# Side-chain recognition between a nanobody and a C_GCAxxG_C_C family protein

The starting design was a nanobody modelled against a C_GCAxxG_C_C family protein from the Terrabacteria group.

Target sequence: MAEKMTPERAAEILGQGFHCSQCVMGHAAEVLGLDVDEARKRTAGLGGGMFWGEMCGAVLGAGVALGEAYGFDQPDPGEKDQILQAKVREFQKRFVEKYGTVRCRLLLGGFNIADPEGPSPCDRENPFVHCGEYCATACDILDDLLPQK

Starting nanobody: DVQLVESGGGLVQPGGSLRLSCAASGFTFSESLMGWFRQAPGKEREFIGAINRVGIPLYYAISERGRFTISRDNSKNTLYLQMNSLRPEDTAVYYCAARFPYPYFDGEEEDFDYWGQGTLVTVSS

Here is the predicted structure of the unmutated complex.
């Protein structure tokens, strides 16, 4: 049984050095009854929008989680692919309805994670201040979309 | 009936602060993406920043370097721009803009459908 992912718990996990993708997928692993350590390892490279800032790492982690639950590993998946795409599109829709974007750079207030040495519009604020909330929201949506254990 | 009315502009000395407000009516403010723009005399319009429906800023112009803060109060249907450490080059007409009911933001000024008439900010000694 997985505990609710709060923004505060997500921020604590991120403070331990995990990326947003690992925070989300670690939670999903608890929901799905998977090995949390392995799930975190497999999604580490998805942090920071693959450190390019295009798609949010929390969203990428959710994509992996939905793939674990609804994915297919045989050719000619038929209805399985339709179900998978519907779940992923519903996740994206809900995330965008709340925040207006799935792009990491915009969710970070314009901070360009692909060029961290460059100018930052967030000199007066930590650009990552909302990442716990993004992870918590991703986990809340997944709690609804993933099959119950 | 969509209306966006900016206020709070005026004359301010360099180094000063000013808070702009944008009163919104004619739509559900809490479902909107909001933004601030400015246009200095003889210059193209500059995108200052954007804020999503839950009050999280999605963009600030690099030129501002933390001097400006966008906020909103959905209970008052009002968007704010707090401007600190003002400089003469900040002199411009400041506009608020809105997008609804699709709060999606692609980082482009074309994403905004509705515009206010502007409020003049003059930074001069």
């Amino acid at each position: 049984m997985a505990e609710k992912m709060t923004p505060e718990r997500a921020a604590e996990i991120l403070g331990q050095g995990f990326h947003c993708s690992q925070c989300v997928m670690g939670h999903a692993a608890e929901v799905l009854g998977l090995d949390v350590d392995e799930a975190r390892k497999r999604t580490a490279g998805l942090g920071g929008g693959m450190f390019w800032g295009e798609m949010c790492g929390a969203v990428l982690g959710a994509g992996v989680a939905l793939g674990e639950a609804y994915g297919f590993d045989q050719p000619d998946p038929g209805e399985k692919d339709q179900i998978l795409q519907a779940k992923v599109r519903e996740f994206q829709k809900r995330f965008v309805e709340k925040y207006g974007t799935v792009r990491c750079r915009l969710l970070l207030g314009g901070f360009n994670i692909a060029d961290p040495e460059g100018p930052s519009p967030c000199d007066r604020e930590n650009p990552f201040v909302h990442c716990g909330e993004y992870c918590a929201t991703a986990c809340d949506i997944l709690d609804d979309l993933l099959p119950q254990k | 009936d969509v209306q966006l009315v900016e206020s709070g502009g005026g004359l301010v000395q360099p180094g000063g602060s000013l808070r702009l407000s944008c009163a919104a009516s004619g739509f559900t403010f809490s479902e909107s993406l909001m933004g601030w723009f400015r246009q200095a005399p003889g210059k193209e319009r500059e995108f200052i920043g954007a804020i999503n429906r839950v009050g999280i800023p999605l963009y600030y112009a690099i030129s501002e370097r933390g001097r400006f803060t966008i906020s909103r109060d959905n209970s008052k249907n009002t968007l704010y721009l707090q401007m600190n450490s003002l400089r003469p080059e900040d002199t411009a007409v400041y506009y608020c803009a809105a997008r609804f009911p699709y709060p999606y933001f692609d980082g482009e000024e074309e994403d905004f459908d509705y515009w206010g008439q502007g409020t003049l900010v003059t930074v001069s000694s």

Structures and outcomes alike came from computational prediction, with nothing measured in a laboratory. Residues are numbered sequentially along each chain, not by an antibody scheme.

The nanobody's CDR2 loop gathered around target Y99, at the end of a helix, while CDR3 met target V96, G100 and L106. The framework reached target G109, P119, P121 and R124.

## Round 1: L58→I

Binder L58, in CDR2, lay against target T101 and L107. With isoleucine there, the modelled interface deteriorated. No reliable pose emerged, but branching nearer the backbone may have fitted poorly.

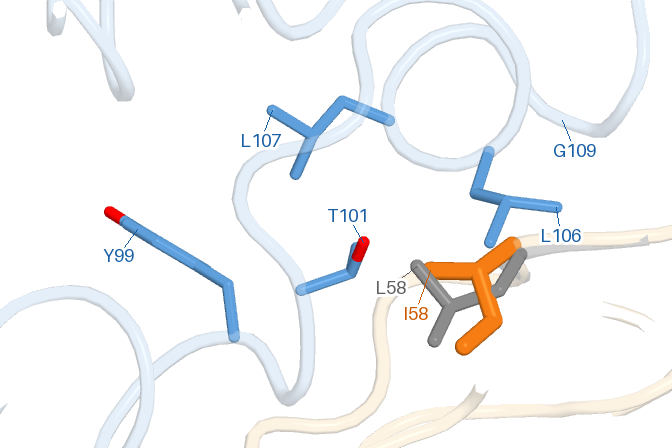
L58→I near target T101 and L107, with the old side chain gray, the new one orange and target residues blue. Only one of the repeated predictions is pictured each time, with dashes for its possible hydrogen bonds; the discussion ignores those that don't recur across predictions.

## Round 2: L33→I

Binder L33, in CDR1, had no consistent target contact. Isoleucine improved the modelled interface and entered the baseline. It rested on target G100, whose lack of a side chain probably allowed a close approach. Binder P103 gained contact with target V96 and E97, while binder L58 left target T101 and binder F105 left target L106.

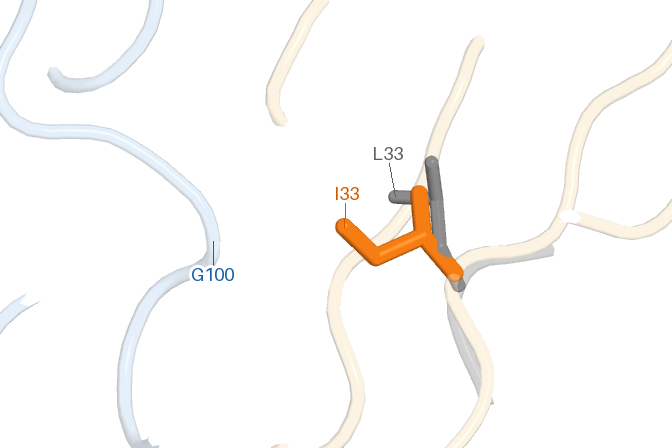
L33→I beside target G100.

## Round 3: F105→Y

In CDR3, binder F105 shared a backbone hydrogen bond with target G100. The modelled interface deteriorated on mutation to tyrosine. Y105 kept that bond, added one to target T101 and touched target L106, while binder P103 lost target V96. These contacts did not clearly explain the decline.

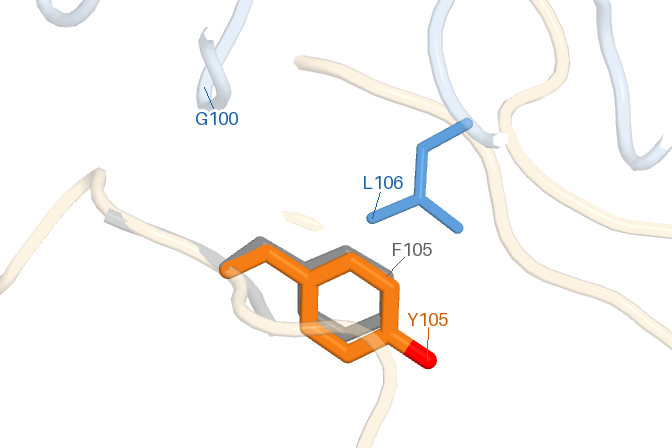
F105→Y with target G100 and L106.

## Round 4: F105→S

The same phenylalanine, backbone-bonded to target G100, became serine. The modelled interface deteriorated sharply, leaving no dependable pose. Since serine offers the same backbone groups, the ring may have helped shape CDR3.

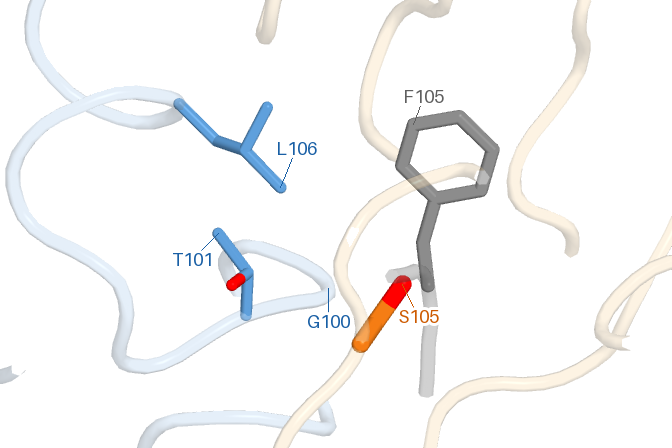
F105→S with target G100, T101 and L106.

## Round 5: I56→W

Binder I56, in CDR2, sat against target Y99 and H130. When tryptophan replaced it, the modelled interface deteriorated. The indole kept both partners and also reached target E133 and Y134, so broader contact apparently did not mean better fit.

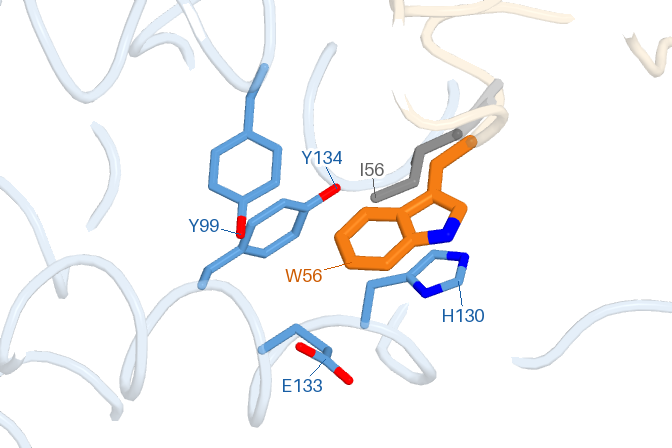
I56→W among target Y99, H130, E133 and Y134.

## Round 6: N52→Y

Binder N52, in CDR2, leaned on target Y99 and hydrogen-bonded to its backbone. Tyrosine made the modelled interface deteriorate severely. The variant could not be placed with confidence; plausibly the ring was too large for a site suited to a short amide.

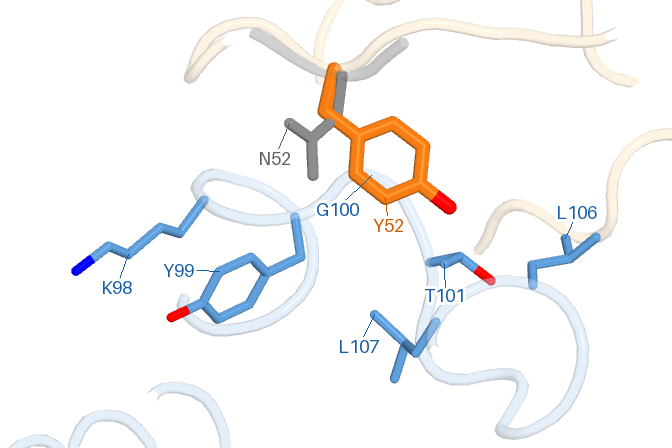
N52→Y near target K98, Y99, G100 and T101.

## Round 7: P103→S

In CDR3, binder P103 rested on target V96 and E97. With serine the modelled interface improved, and the mutation was carried forward. S103 only grazed target G100, but neighbouring binder Y102 gained contact with target E97 and a hydrogen bond to the target K98 backbone. Binder L58 regained target T101, while binder V54 lost target K98. Removing proline's constraint probably let the loop settle.

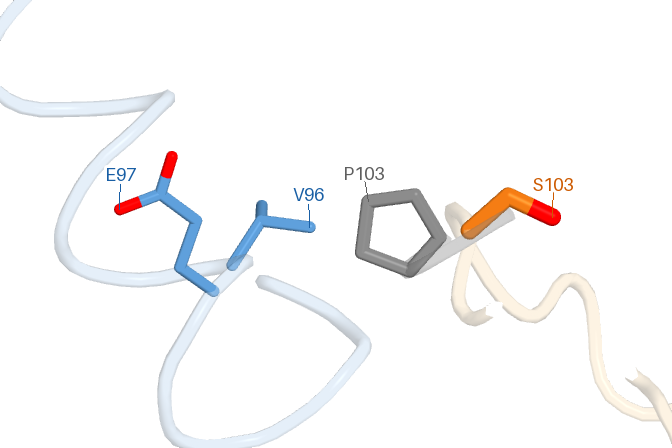
P103→S beside target V96 and E97.

## Round 8: D106→Y

Binder D106, in CDR3, made a backbone hydrogen bond with target R103. Mutation to tyrosine caused the modelled interface to deteriorate. Y106 merely brushed target R103 and L106, and binder Y102 and Y104 lost bonds to the target backbone. A small acidic residue may have better suited the nearby arginine.

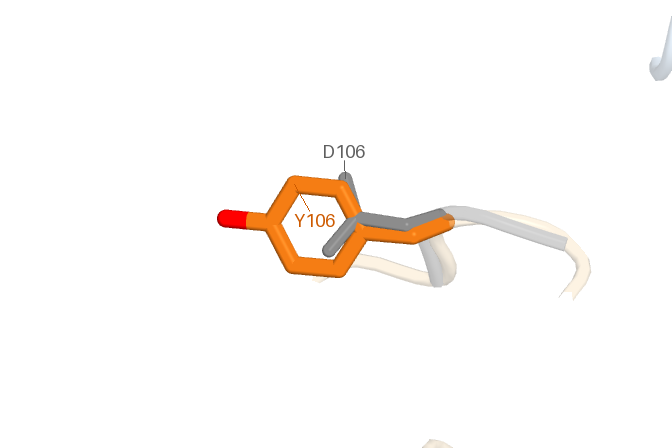
The binder's D106→Y mutation in close-up.

## Round 9: L58→F

Binder L58 now touched target T101 and L106. With phenylalanine, the modelled interface deteriorated markedly. The ring kept only L106, the backbone bond with target G109 passed from binder Y60 to Y59, and binder Y104 lost its bond to target V102. Together with round 1, this suggested a space matched to leucine's shape.

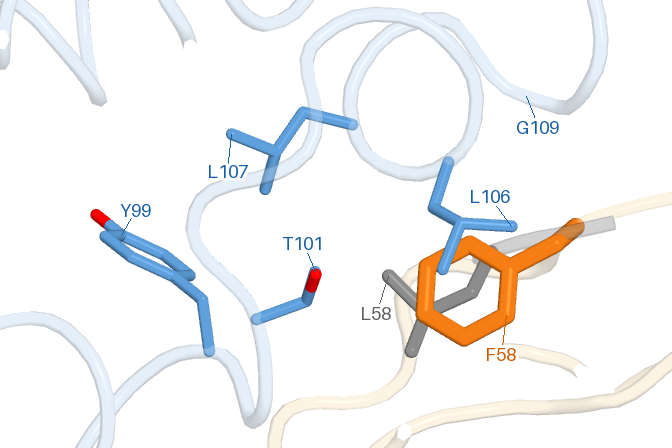
L58→F with target T101, L106 and G109.

## Round 10: R53→Y

Binder R53, in CDR2, hydrogen-bonded to the backbone of target E97. The modelled interface deteriorated greatly when it became tyrosine. The ring spread over target E97 through G100 without that bond, and binder Y102 lost its bonds to target K98 and G100. The two tyrosines may have competed for one surface.

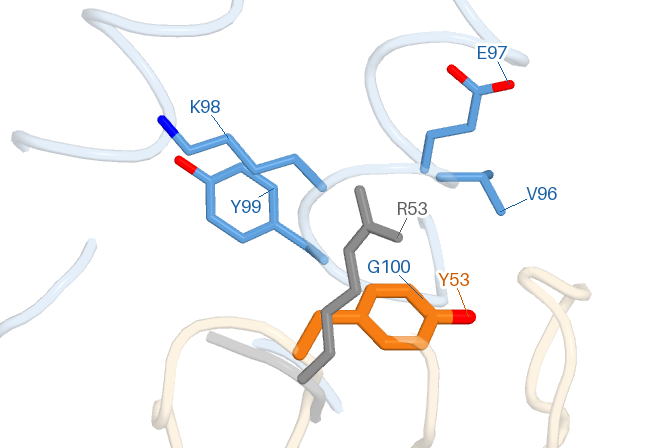
R53→Y alongside target V96 through G100.

## Round 11: D106→M

Methionine was next tried in place of binder D106, the partner of target R103. The modelled interface deteriorated steeply. M106 made only glancing contact with target R103 and L106, and binder Y102 and Y104 again lost bonds to the target backbone. Both replacements hinted that aspartate helped position CDR3.

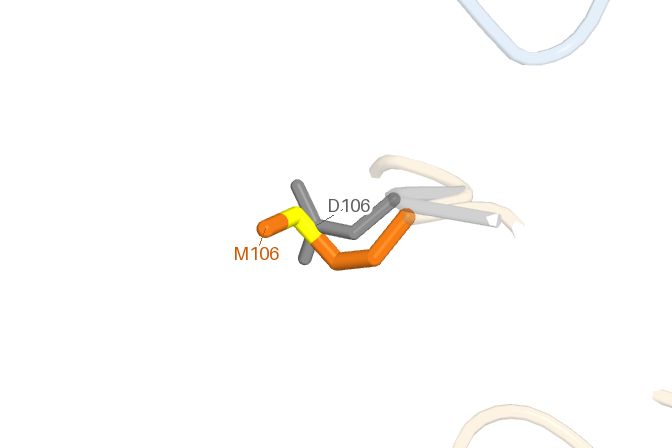
The binder's D106→M mutation in close-up.

## Round 12: V54→I

Binder V54, in CDR2, contacted target Y99. Isoleucine left the modelled interface essentially unchanged and was not kept. It added contact with target K98, but binder Y102 lost its bond to that residue, perhaps cancelling the gain.

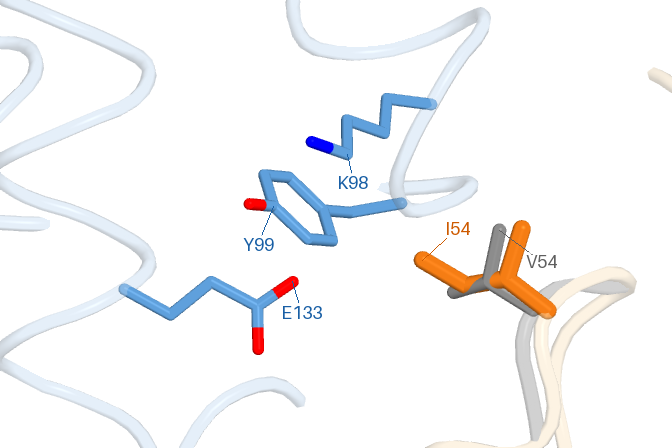
V54→I near target K98, Y99 and E133.

## Round 13: Y104→I and G107→A

In CDR3, binder Y104 lay against target V96, T101 and V102, hydrogen-bonding to T101 and the V102 backbone, while binder G107 skimmed target L106. With isoleucine and alanine in their respective places, the modelled interface deteriorated severely. No trustworthy pose remained. Losing the well-connected tyrosine was a plausible cause, but neither mutation was tested alone.

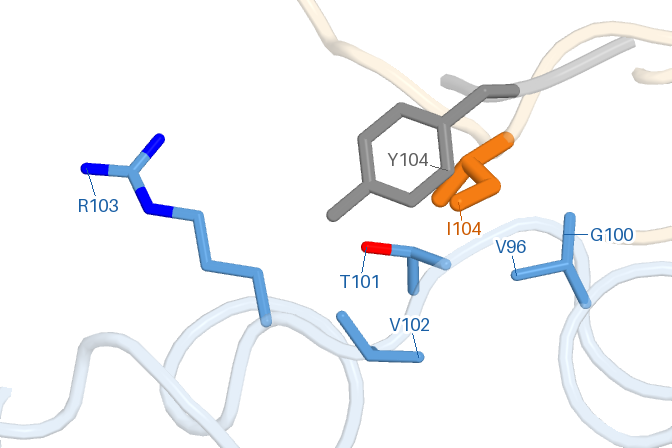
Y104→I, laid onto the earlier design's pose, near target V96, T101 and V102.

## Round 14: Y102→N

Binder Y102 covered target E97 and G100 and bonded to the backbone of target K98 and G100. On its mutation to asparagine, the modelled interface deteriorated sharply. N102 held no lasting contact, probably being too short to span the gap, and binder L58 lost target T101.

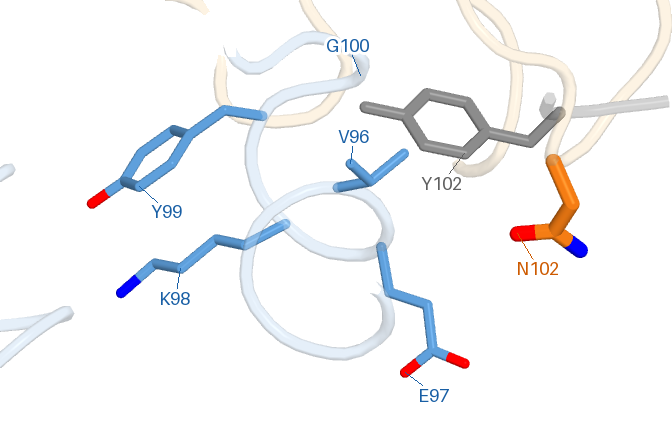
Y102→N facing target V96 through G100.

## Round 15: P57→G

Binder P57, in CDR2, scarcely met target L106 and G109. With glycine, the modelled interface deteriorated. The same faint contacts persisted and offered no explanation, although added flexibility may have loosened the loop.

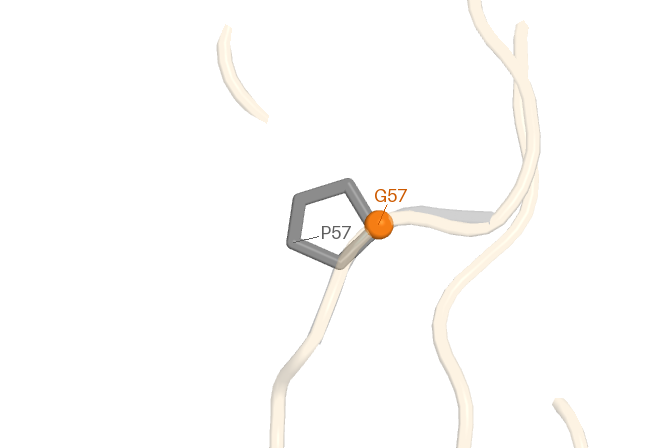
The binder's P57→G mutation in close-up.

## Round 16: R53→K and V54→M

Binder R53 bonded to the target E97 backbone, and binder V54 touched target Y99. When they became lysine and methionine, the modelled interface improved, and both joined the baseline. K53 preserved the bond, while M54 lay across target K98 and Y99. Methionine's flexibility may have let it reach K98 without disturbing binder Y102, but the two mutations' contributions were not separated.

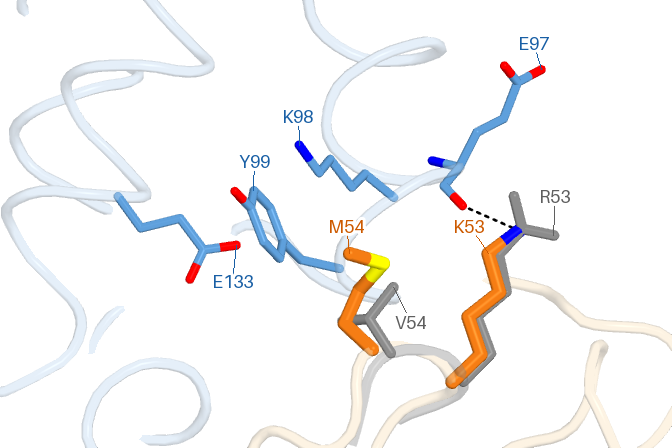
R53→K and V54→M near target E97, K98 and Y99.

## Round 17: Y102→F

Binder Y102 still lay on target E97 and G100, bonded to the backbone at target K98 and G100. With phenylalanine, the modelled interface deteriorated greatly. F102 retained only its packing against G100, and binder L58 again lost target T101. The missing hydroxyl had probably anchored the ring.

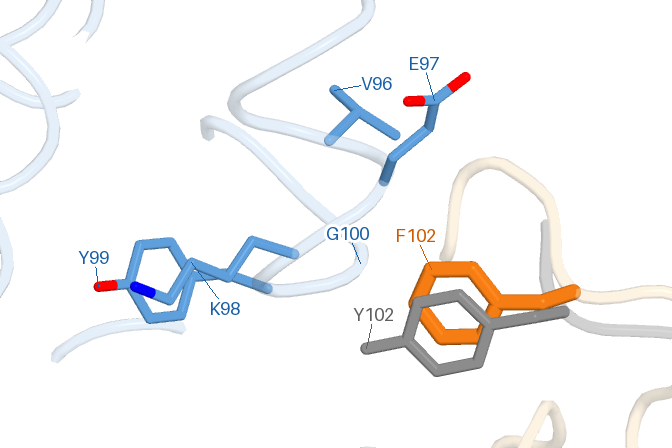
Y102→F facing target V96 through G100.

## The resulting design

The best design came from round 16 and carried L33→I, R53→K, V54→M and P103→S. Its interface was confidently predicted and, in the model, greatly improved over the start.

Final nanobody: DVQLVESGGGLVQPGGSLRLSCAASGFTFSESIMGWFRQAPGKEREFIGAINKMGIPLYYAISERGRFTISRDNSKNTLYLQMNSLRPEDTAVYYCAARFPYSYFDGEEEDFDYWGQGTLVTVSS

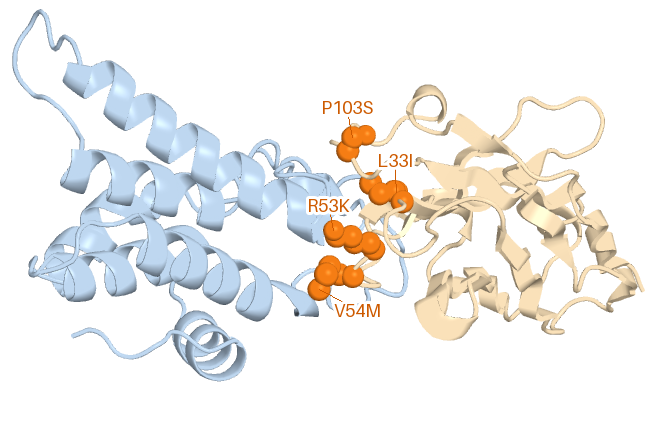
The final complex, with the target pale blue, the binder pale orange and side chains that differ from the start as orange spheres.

## What this target wants from a binder

The predictions favored hydrogen bonds to the exposed backbone of target E97 through G100, where a helix gives way to a loop. On the binder, these came from a compact asparagine at 52, lysine or arginine at 53, a tyrosine with its hydroxyl at 102, and the backbone of F105. Binder Y104 and D106 extended the contact along target T101 through R103.

Around these bonds, the predictions preferred well-fitted nonpolar side chains on the binder: isoleucine at 33 and 56, leucine at 58, phenylalanine at 105, and methionine at 54 when paired with K53. Serine was favored over proline at 103, but proline over glycine at 57. The changes they disfavored were aromatic bulk at 52, 53, 56 or 58, large uncharged residues at 106, and loss of the hydroxyl at 102 or the ring at 105.